Side-chain changes in a nanobody modelled against the penicillinase repressor

A phenylalanine on a β-strand was the most distinctive residue of the site examined here, a patch of strands, loops and helix on the penicillinase repressor of Bacillota. The target sequence, which may represent one domain of the protein, was: MNKTENITDSEIIVMKVIWKKERCTAAKIIAEVSKNSDWHFRTIKTLLRNLVKKEVVGYDIDEHDSRIYHYFPLISEEDYLRQERENFTDLYYDGNVGAVVAGFLKDTKLSKYELQDLKRILNNCLGGEKSKNE

The binder was a nanobody (VHH) of 119 residues, with the starting sequence: EVQLVESGGGLVQPGRSLTLSCAASGFTVSSAIMGWYRQAPGKQRELVAAIGRTGAYYADSVKGRFTISRDNAKNSIYLQMNSLRPEDTALYYCARRVGGGGGDGESYWGQGTQVTVSS

The predicted pose of the binder on its target:
Amino acid sequence: MNKTENITDSEIIVMKVIWKKERCTAAKIIAEVSKNSDWHFRTIKTLLRNLVKKEVVGYDIDEHDSRIYHYFPLISEEDYLRQERENFTDLYYDGNVGAVVAGFLKDTKLSKYELQDLKRILNNCLGGEKSKNE
Amino acid sequence: EVQLVESGGGLVQPGRSLTLSCAASGFTVSSAIMGWYRQAPGKQRELVAAIGRTGAYYADSVKGRFTISRDNAKNSIYLQMNSLRPEDTALYYCARRVGGGGGDGESYWGQGTQVTVSS
């Protein structure tokens, strides 16, 4: 069974609003997307329709007005991002997670706080593996 | 003909668990967007969890406590409800959603199964 169809760069902007709101109308989605984009509302509606066709967004019809749809996500942001990380790692790094992490560290200047957080995360992973001995 | 039959509701004490079942006929659950909804007295019907081809969604009020699943061999969906609270008291409905249909409006609902969480 195929993994989730790719959400395009434009569609992810709409999808992030839906993940944040969890349940919202097209009007609310358009208002939120328009805060940071110059897109015409028809473009936003097309992107929303595409997300529905990809089955990453579902909708309910309003109880009182059948022309009002309430959209909700069909995959969590966490699950989608995990799938995207796996796809990226598999396609470009042959499944080598360490190589992906190393690549990011080489190319990205991290603040002291970010480095301390990364060290803490790595230490927890190493401690966790020792705890799962055998 | 499409039919959805919910079962598994009942009266339980807070902190306990229940599993709701929804047997479907007239279509294949694996090819549909399915959901669990609930309606408490005096409130609007609300989405609790949904499952599609690519994954599942949960309302914030139940995330971490409820799990939706699908058994294609039995053509059924389930809602595992753990750590139940009095505010989970509601009539729970299984539904087939028209999520990919672009608003043709055909949704199918079961009759509902009552869950009451009370000490």
């Amino acid at each position: 069974m195929n993994k989730t169809e790719n959400i395009t760069d434009s569609e992810i902007i709409v999808m992030k609003v839906i993940w944040k709101k969890e349940r919202c109308t097209a009007a609310k989605i358009i208002a939120e997307v328009s805060k940071n984009s110059d897109w015409h509302f028809r473009t936003i509606k097309t992107l929303l329709r595409n997300l529905v066709k990809k089955e990453v967004v579902g909708y309910d019809i309003d109880e009182h007005d059948s022309r009002i749809y309430h959209y909700f996500p069909l995959i969590s942001e966490e699950d989608y991002l995990r799938q995207e990380r796996e796809n990226f790692t598999d396609l470009y790094y042959d499944g080598n997670v360490g190589a992906v992490v190393a690549g990011f560290l080489k190319d990205t200047k991290l603040s002291k706080y970010e480095l301390q957080d990364l060290k803490r995360i790595l230490n927890n992973c190493l401690g966790g593996e020792k705890s799962k001995n055998e | 003909e499409v039919q959805l039959v919910e079962s598994g509701g009942g009266l339980v004490q807070p902190g306990r668990s229940l599993t709701l079942s929804c047997a479907a006929s007239g279509f294949t659950v694996s090819s549909a967007i399915m959901g669990w909804y609930r309606q408490a007295p005096g409130k609007q019907r609300e989405l609790v969890a949904a499952i599609g081809r690519t994954g599942a969604y949960y309302a914030d009020s139940v995330k971490g406590r409820f799990t939706i699943s699908r058994d294609n061999a039995k053509n059924s969906i389930y809602l595992q409800m753990n750590s139940l609270r009095p505010e989970d008291t509601a009539l729970y409905y299984c539904a087939r959603r028209v999520g990919g249909g672009g608003g043709d409006g055909e949704s199918y609902w079961g009759q509902g199964t009552q869950v009451t969480v009370s000490s």

All structures and outcomes described here were computed rather than measured, and real binding may differ. Residues were numbered sequentially along each chain, not by an antibody scheme. In each round, a script made one or two changes to the best design so far, termed the template, and the variant was compared with it. The starting design, the first template, could not be placed on the target with confidence.

Upon p.Val98Arg, made in the binder's CDR3 in the first round, the complex was predicted to form about as readily as before. A small branched side chain had become a long cationic one, but neither design had a reliable binding mode, so there were no contacts to interpret. The template was kept.

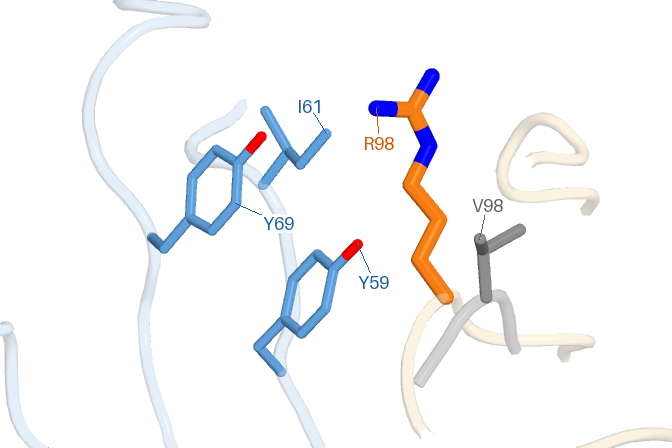
The p.Val98Arg change, with the old side chain in gray, the new one in orange, and target Tyr59, Ile61 and Tyr69 in blue. Only one of the repeated predictions is pictured each time, with dashes for its possible hydrogen bonds; the description keeps to bonds found in a majority of the models.

The p.Tyr57Asn variant of the second round was expected to bind the target worse. It exchanged an aromatic ring in CDR2 for a short polar amide. The binder's placement remained uncertain, leaving the decline without a structural explanation, and the change was discarded.

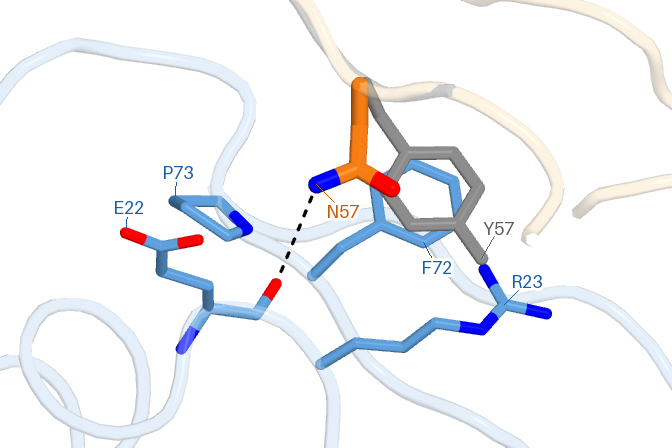
The p.Tyr57Asn change, with the old binder laid onto the new pose beside target Glu22, Arg23, Phe72 and Pro73.

The third round, p.Ile33Val in CDR1, amounted to a predicted improvement. With this side chain shorter by one carbon, the binder took up a credible position for the first time, and its Val33 rested against Glu55 and Leu74 in the target's loops. Valine may have fitted a space too tight for isoleucine while remaining hydrophobic enough for the leucine, although there was no trustworthy earlier complex for comparison. This variant became the template.

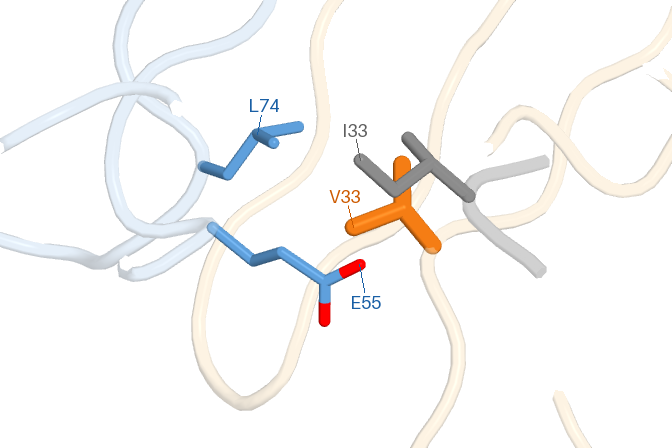
The p.Ile33Val change, shown with target Glu55 and Leu74.

In the fourth round, the binder with p.Arg97Gly was computed to be comparable to the template. Arg97, in CDR3, had only grazed target Glu55 and Tyr59, and glycine made no lasting contact. The binder shifted on the target, and its Arg53 lost a hydrogen bond to the backbone of target Lys54. The arginine at position 97 thus appeared to offer little net benefit, but removing it gained nothing, and the template stood.

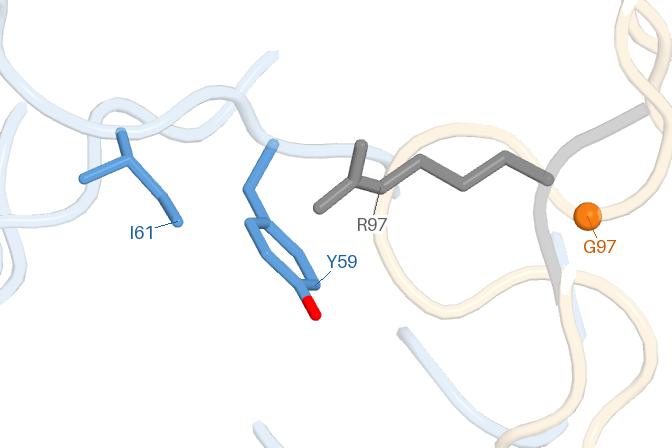
The p.Arg97Gly change, shown with target Tyr59 and Ile61.

In the modelled complex of the fifth round, the p.Gly55His variant bound about as favorably as the template. Gly55, in CDR2, had formed a main-chain hydrogen bond with the backbone of target Leu74. Histidine preserved that bond and laid its side chain along target Pro73, Leu74, Ile75 and Ser76. Elsewhere, binder Arg97 settled against target Tyr59, while binder Lys63 lost its salt bridge to target Glu22. The gains and the loss may have offset one another, and the change was not adopted.

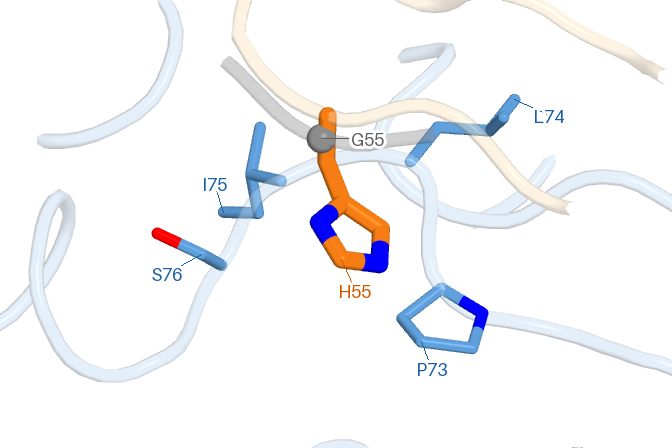
The p.Gly55His change, shown with target Pro73, Leu74, Ile75 and Ser76.

Upon p.Arg97Leu and p.Gly105Lys, introduced together into CDR3 in the sixth round, the complex was predicted to form far more readily. Where the arginine had brushed target Glu55 and Tyr59, Leu97 lay against the ring of target Phe72. Binder position 105 had no stable contact as either glycine or lysine. The interface also grew elsewhere: binder Leu47 met target Arg23, binder Arg53 packed against target Glu55, and binder Thr54 formed a hydrogen bond to the backbone of that glutamate. A hydrophobic side chain covering an aromatic ring was the more plausible source of the gain, but neither change was tested alone. Both were carried forward.

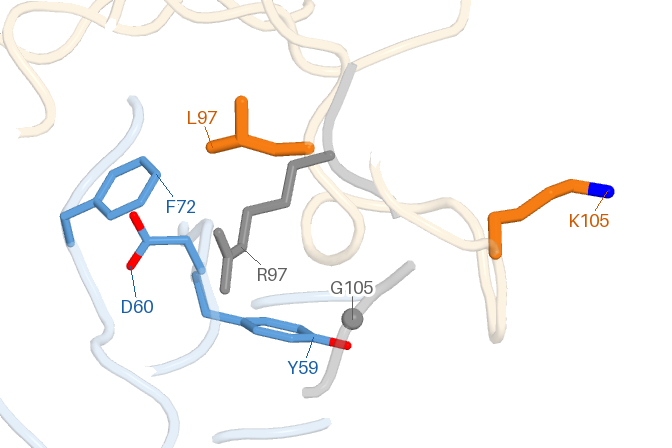
The p.Arg97Leu and p.Gly105Lys changes, with the old binder laid onto the new pose beside target Tyr59, Asp60 and Phe72.

The p.Tyr57Pro variant of the seventh round was expected to bind much worse. The binder's tyrosine had covered target Phe72 and Pro73, whereas proline touched Leu74 instead, and the neighbouring binder Ala56 lost its backbone hydrogen bond with that leucine. Proline lacks an aromatic face and constrains the main chain, so it probably cost both packing and the local shape of CDR2. Tyrosine was retained.

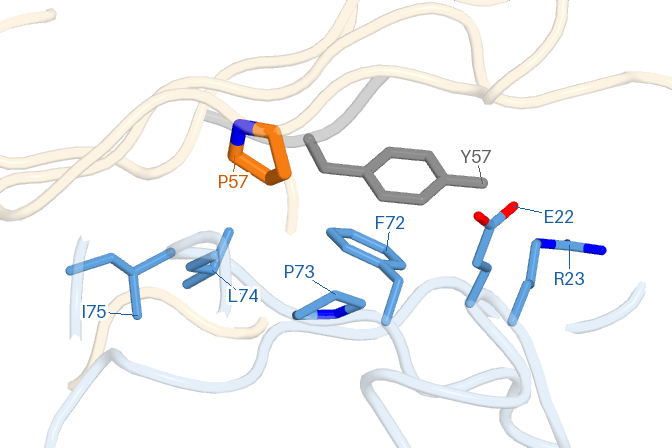
The p.Tyr57Pro change, shown with target residues including Phe72, Pro73 and Leu74.

The eighth round, p.Gly99Asp, amounted to a neutral change in the prediction. Gly99 of CDR3 had been hydrogen-bonded, backbone to backbone, with Tyr59 on a target strand, and aspartate kept no persistent contact. That bond therefore seemed dispensable while the remaining interface held. The template was unchanged.

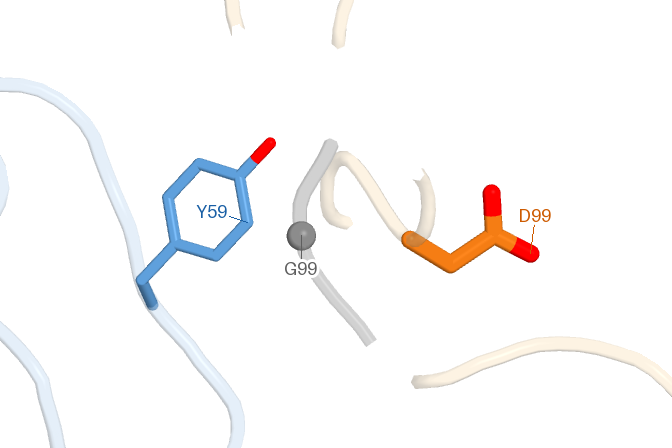
The p.Gly99Asp change, shown with target Tyr59.

In the ninth round, the binder with p.Thr54Leu was computed to be a stronger candidate than the template. Thr54, in CDR2, had touched target Glu55 and Ile75 and formed a hydrogen bond to the Glu55 backbone. Leucine gave up that bond and the Ile75 contact, stayed against Glu55 and reached target Thr4. Its larger nonpolar surface, meeting the carbon atoms of these polar residues, may have been worth more than a hydrogen bond that water could also supply. The change entered the template.

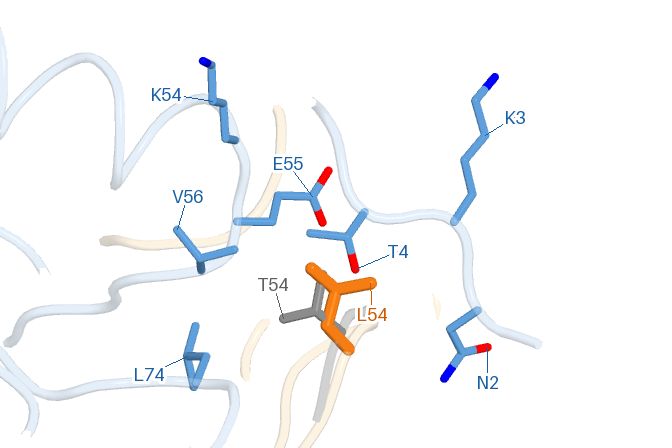
The p.Thr54Leu change, shown with target residues including Thr4, Glu55 and Leu74.

In the modelled complex of the tenth round, the p.Val98Glu variant bound about as favorably as the template. Like valine, glutamate at this CDR3 position lay against target Tyr59 and Ile61, presumably through the aliphatic part of its side chain. New contacts of binder Arg45 with target Glu63, and of binder Leu97 with target Asp60, brought no evident advantage. Valine was kept.

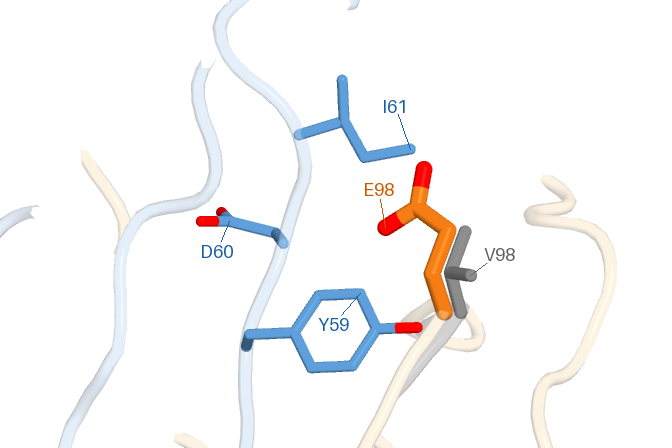
The p.Val98Glu change, shown with target Tyr59, Asp60 and Ile61.

Upon p.Arg53Gly and p.Gly100Asp, in the eleventh round, the complex was predicted to form less readily. Arg53 of CDR2 had packed against target Glu55 and formed a salt bridge with it. It had also made hydrogen bonds to the backbone of target Lys3 and, through its own backbone, to target Asn2. Glycine left only glancing contact with Asn2 and Glu55. In CDR3, Gly100 had skimmed target Val52, Glu55, Val57, Gly58, Tyr59 and Leu74, whereas aspartate found no steady partner. Binder Gly99 lost its bond to target Tyr59, although binder Arg45 gained contact with target Glu63. Loss of the arginine's polar network was a likely cause, but the two changes could not be separated, and both were dropped.

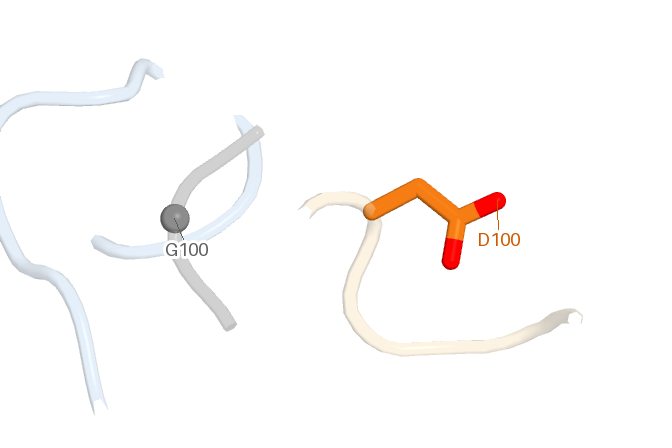
The p.Gly100Asp change, with the old binder laid onto the new pose and no target residue near enough to be drawn.

The variant of the twelfth round, carrying p.Arg53Val and p.Tyr57Lys, was expected to bind far worse. In the template, binder Arg53 had engaged target Asn2, Lys3 and Glu55, and binder Tyr57 had rested on target Arg23 and Phe72. With both CDR2 residues replaced, the binder could no longer be positioned reliably. Valine cannot form a salt bridge, and lysine would have put a positive charge in place of a ring beside target Arg23, so either change may have contributed. Neither was kept.

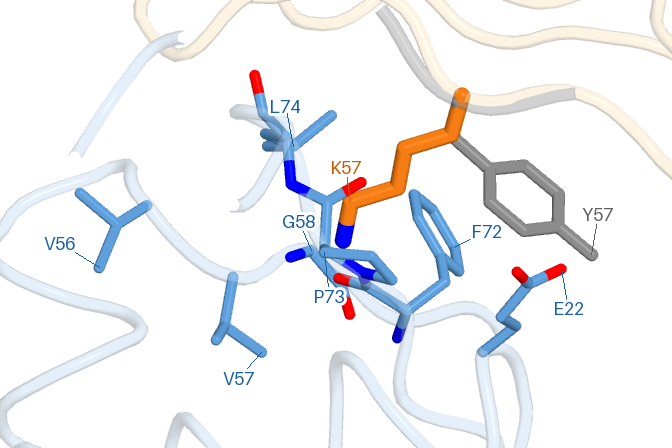
The p.Tyr57Lys change, with the variant laid onto the earlier design's pose near target residues including Glu22, Phe72 and Pro73.

The thirteenth round, p.Gly99Phe with p.Gly100Tyr, amounted to a large predicted setback. Binder Phe99 contacted target Val52, Gly58 and Tyr59 in place of the glycine's backbone bond, while binder Tyr100 made no stable contact with the surface that glycine had skimmed. The binder moved, separating its Leu47 from target Arg23 and its Leu54 from target Glu55, and breaking the bond from its Arg53 to target Lys3. The two rings together were probably too bulky for a stretch of CDR3 that ran so close to the target. Both glycines were retained.

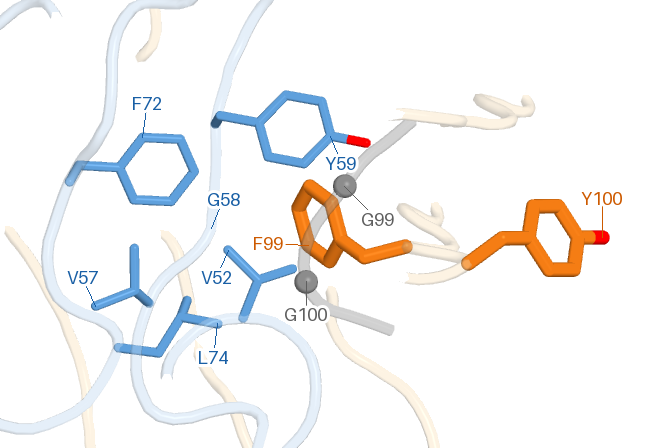
The p.Gly99Phe and p.Gly100Tyr changes, shown with target residues including Val52, Gly58 and Tyr59.

In the fourteenth round, the binder with p.Val98Pro was computed to be on a par with the template. Proline preserved the valine's packing against target Tyr59 and Ile61, and binder Tyr57 gained contact with target Glu22. The backbone bond between binder Gly99 and target Tyr59 disappeared without apparent cost, as in the eighth round. The template again stood.

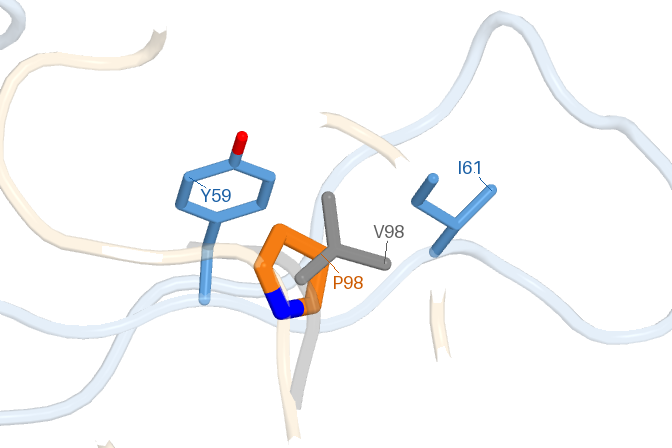
The p.Val98Pro change, shown with target Tyr59 and Ile61.

In the modelled complex of the fifteenth round, the variant with p.Leu54Thr and p.Gly55Tyr bound less favorably than the template. The binder shifted, and its residue 54 left target Thr4 and Glu55 to form hydrogen bonds with the backbone of target Leu74 and Ser76 and to touch Asp79. Binder Tyr55 kept the main-chain bond to target Leu74 and lay along Pro73 to Ser76, much as histidine had. Binder Arg53 gained a backbone bond to target Leu74, binder Tyr57 gained a hydrogen bond to target Arg23, and binder Leu47 moved from that arginine to target Asp60. However, binder Tyr37 lost its hydrogen bond to target Asp60, and binder Arg53 lost its salt bridge to target Glu55. The new contacts apparently did not repay these losses. Reversing the ninth round's change could have accounted for the decline, though the tyrosine's share was unknown, and neither change was adopted.

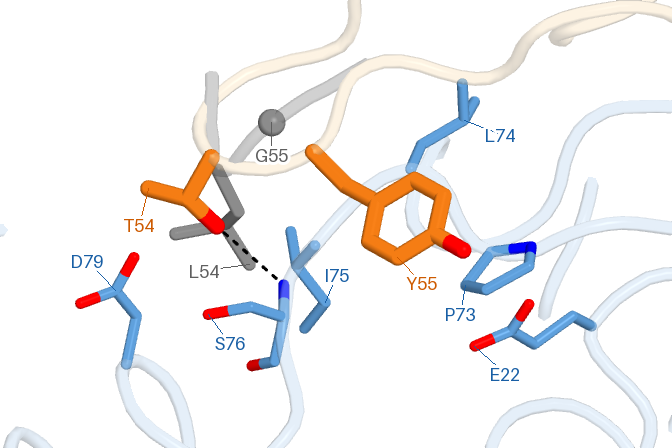
The p.Leu54Thr and p.Gly55Tyr changes, with the old binder laid onto the new pose near target residues including Leu74, Ser76 and Asp79.

The best design was therefore the template from the ninth round, carrying p.Ile33Val, p.Thr54Leu, p.Arg97Leu and p.Gly105Lys. It was predicted to bind far better than the starting design, through a confidently modelled interface. Its sequence was: EVQLVESGGGLVQPGRSLTLSCAASGFTVSSAVMGWYRQAPGKQRELVAAIGRLGAYYADSVKGRFTISRDNAKNSIYLQMNSLRPEDTALYYCARLVGGGGGDKESYWGQGTQVTVSS

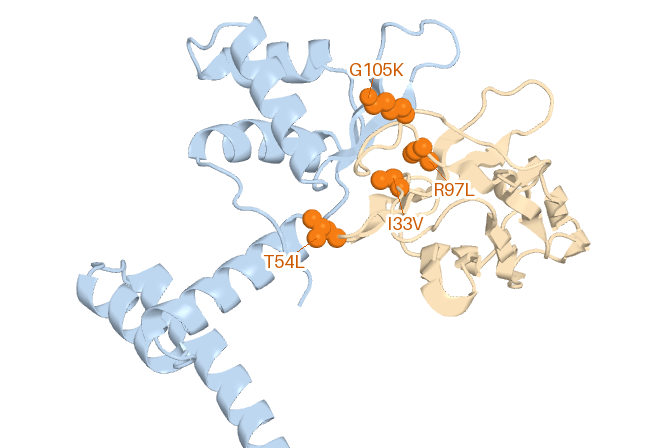
The whole final complex, with the target in pale blue, the binder in pale orange and the side chains that differ from the start as orange spheres.

Overall, the predictions favored a binder that surrounded target Phe72 with nonpolar surface, supplied by Leu97, Tyr57, Ala50 and framework Leu47. They also favored a compact valine at binder position 33 against target Leu74, and a leucine at position 54 against target Thr4 and Glu55. Polar contacts completed the preferred interface: binder Arg53 and Lys63 paired with target Glu55 and Glu22 respectively, binder Tyr37 bonded to target Asp60, and the backbone of binder Gly55 bonded to target Leu74. The binder's own Asp60 lay near the like charge of target Glu22, a possible liability that went untested. Within the binder, histidine at 55, glutamate or proline at 98 and aspartate at 99 were tolerated without benefit. The predictions disfavored every replacement tried for Tyr57, both paired changes that removed Arg53, threonine at 54 combined with tyrosine at 55, and aromatic side chains placed together at 99 and 100.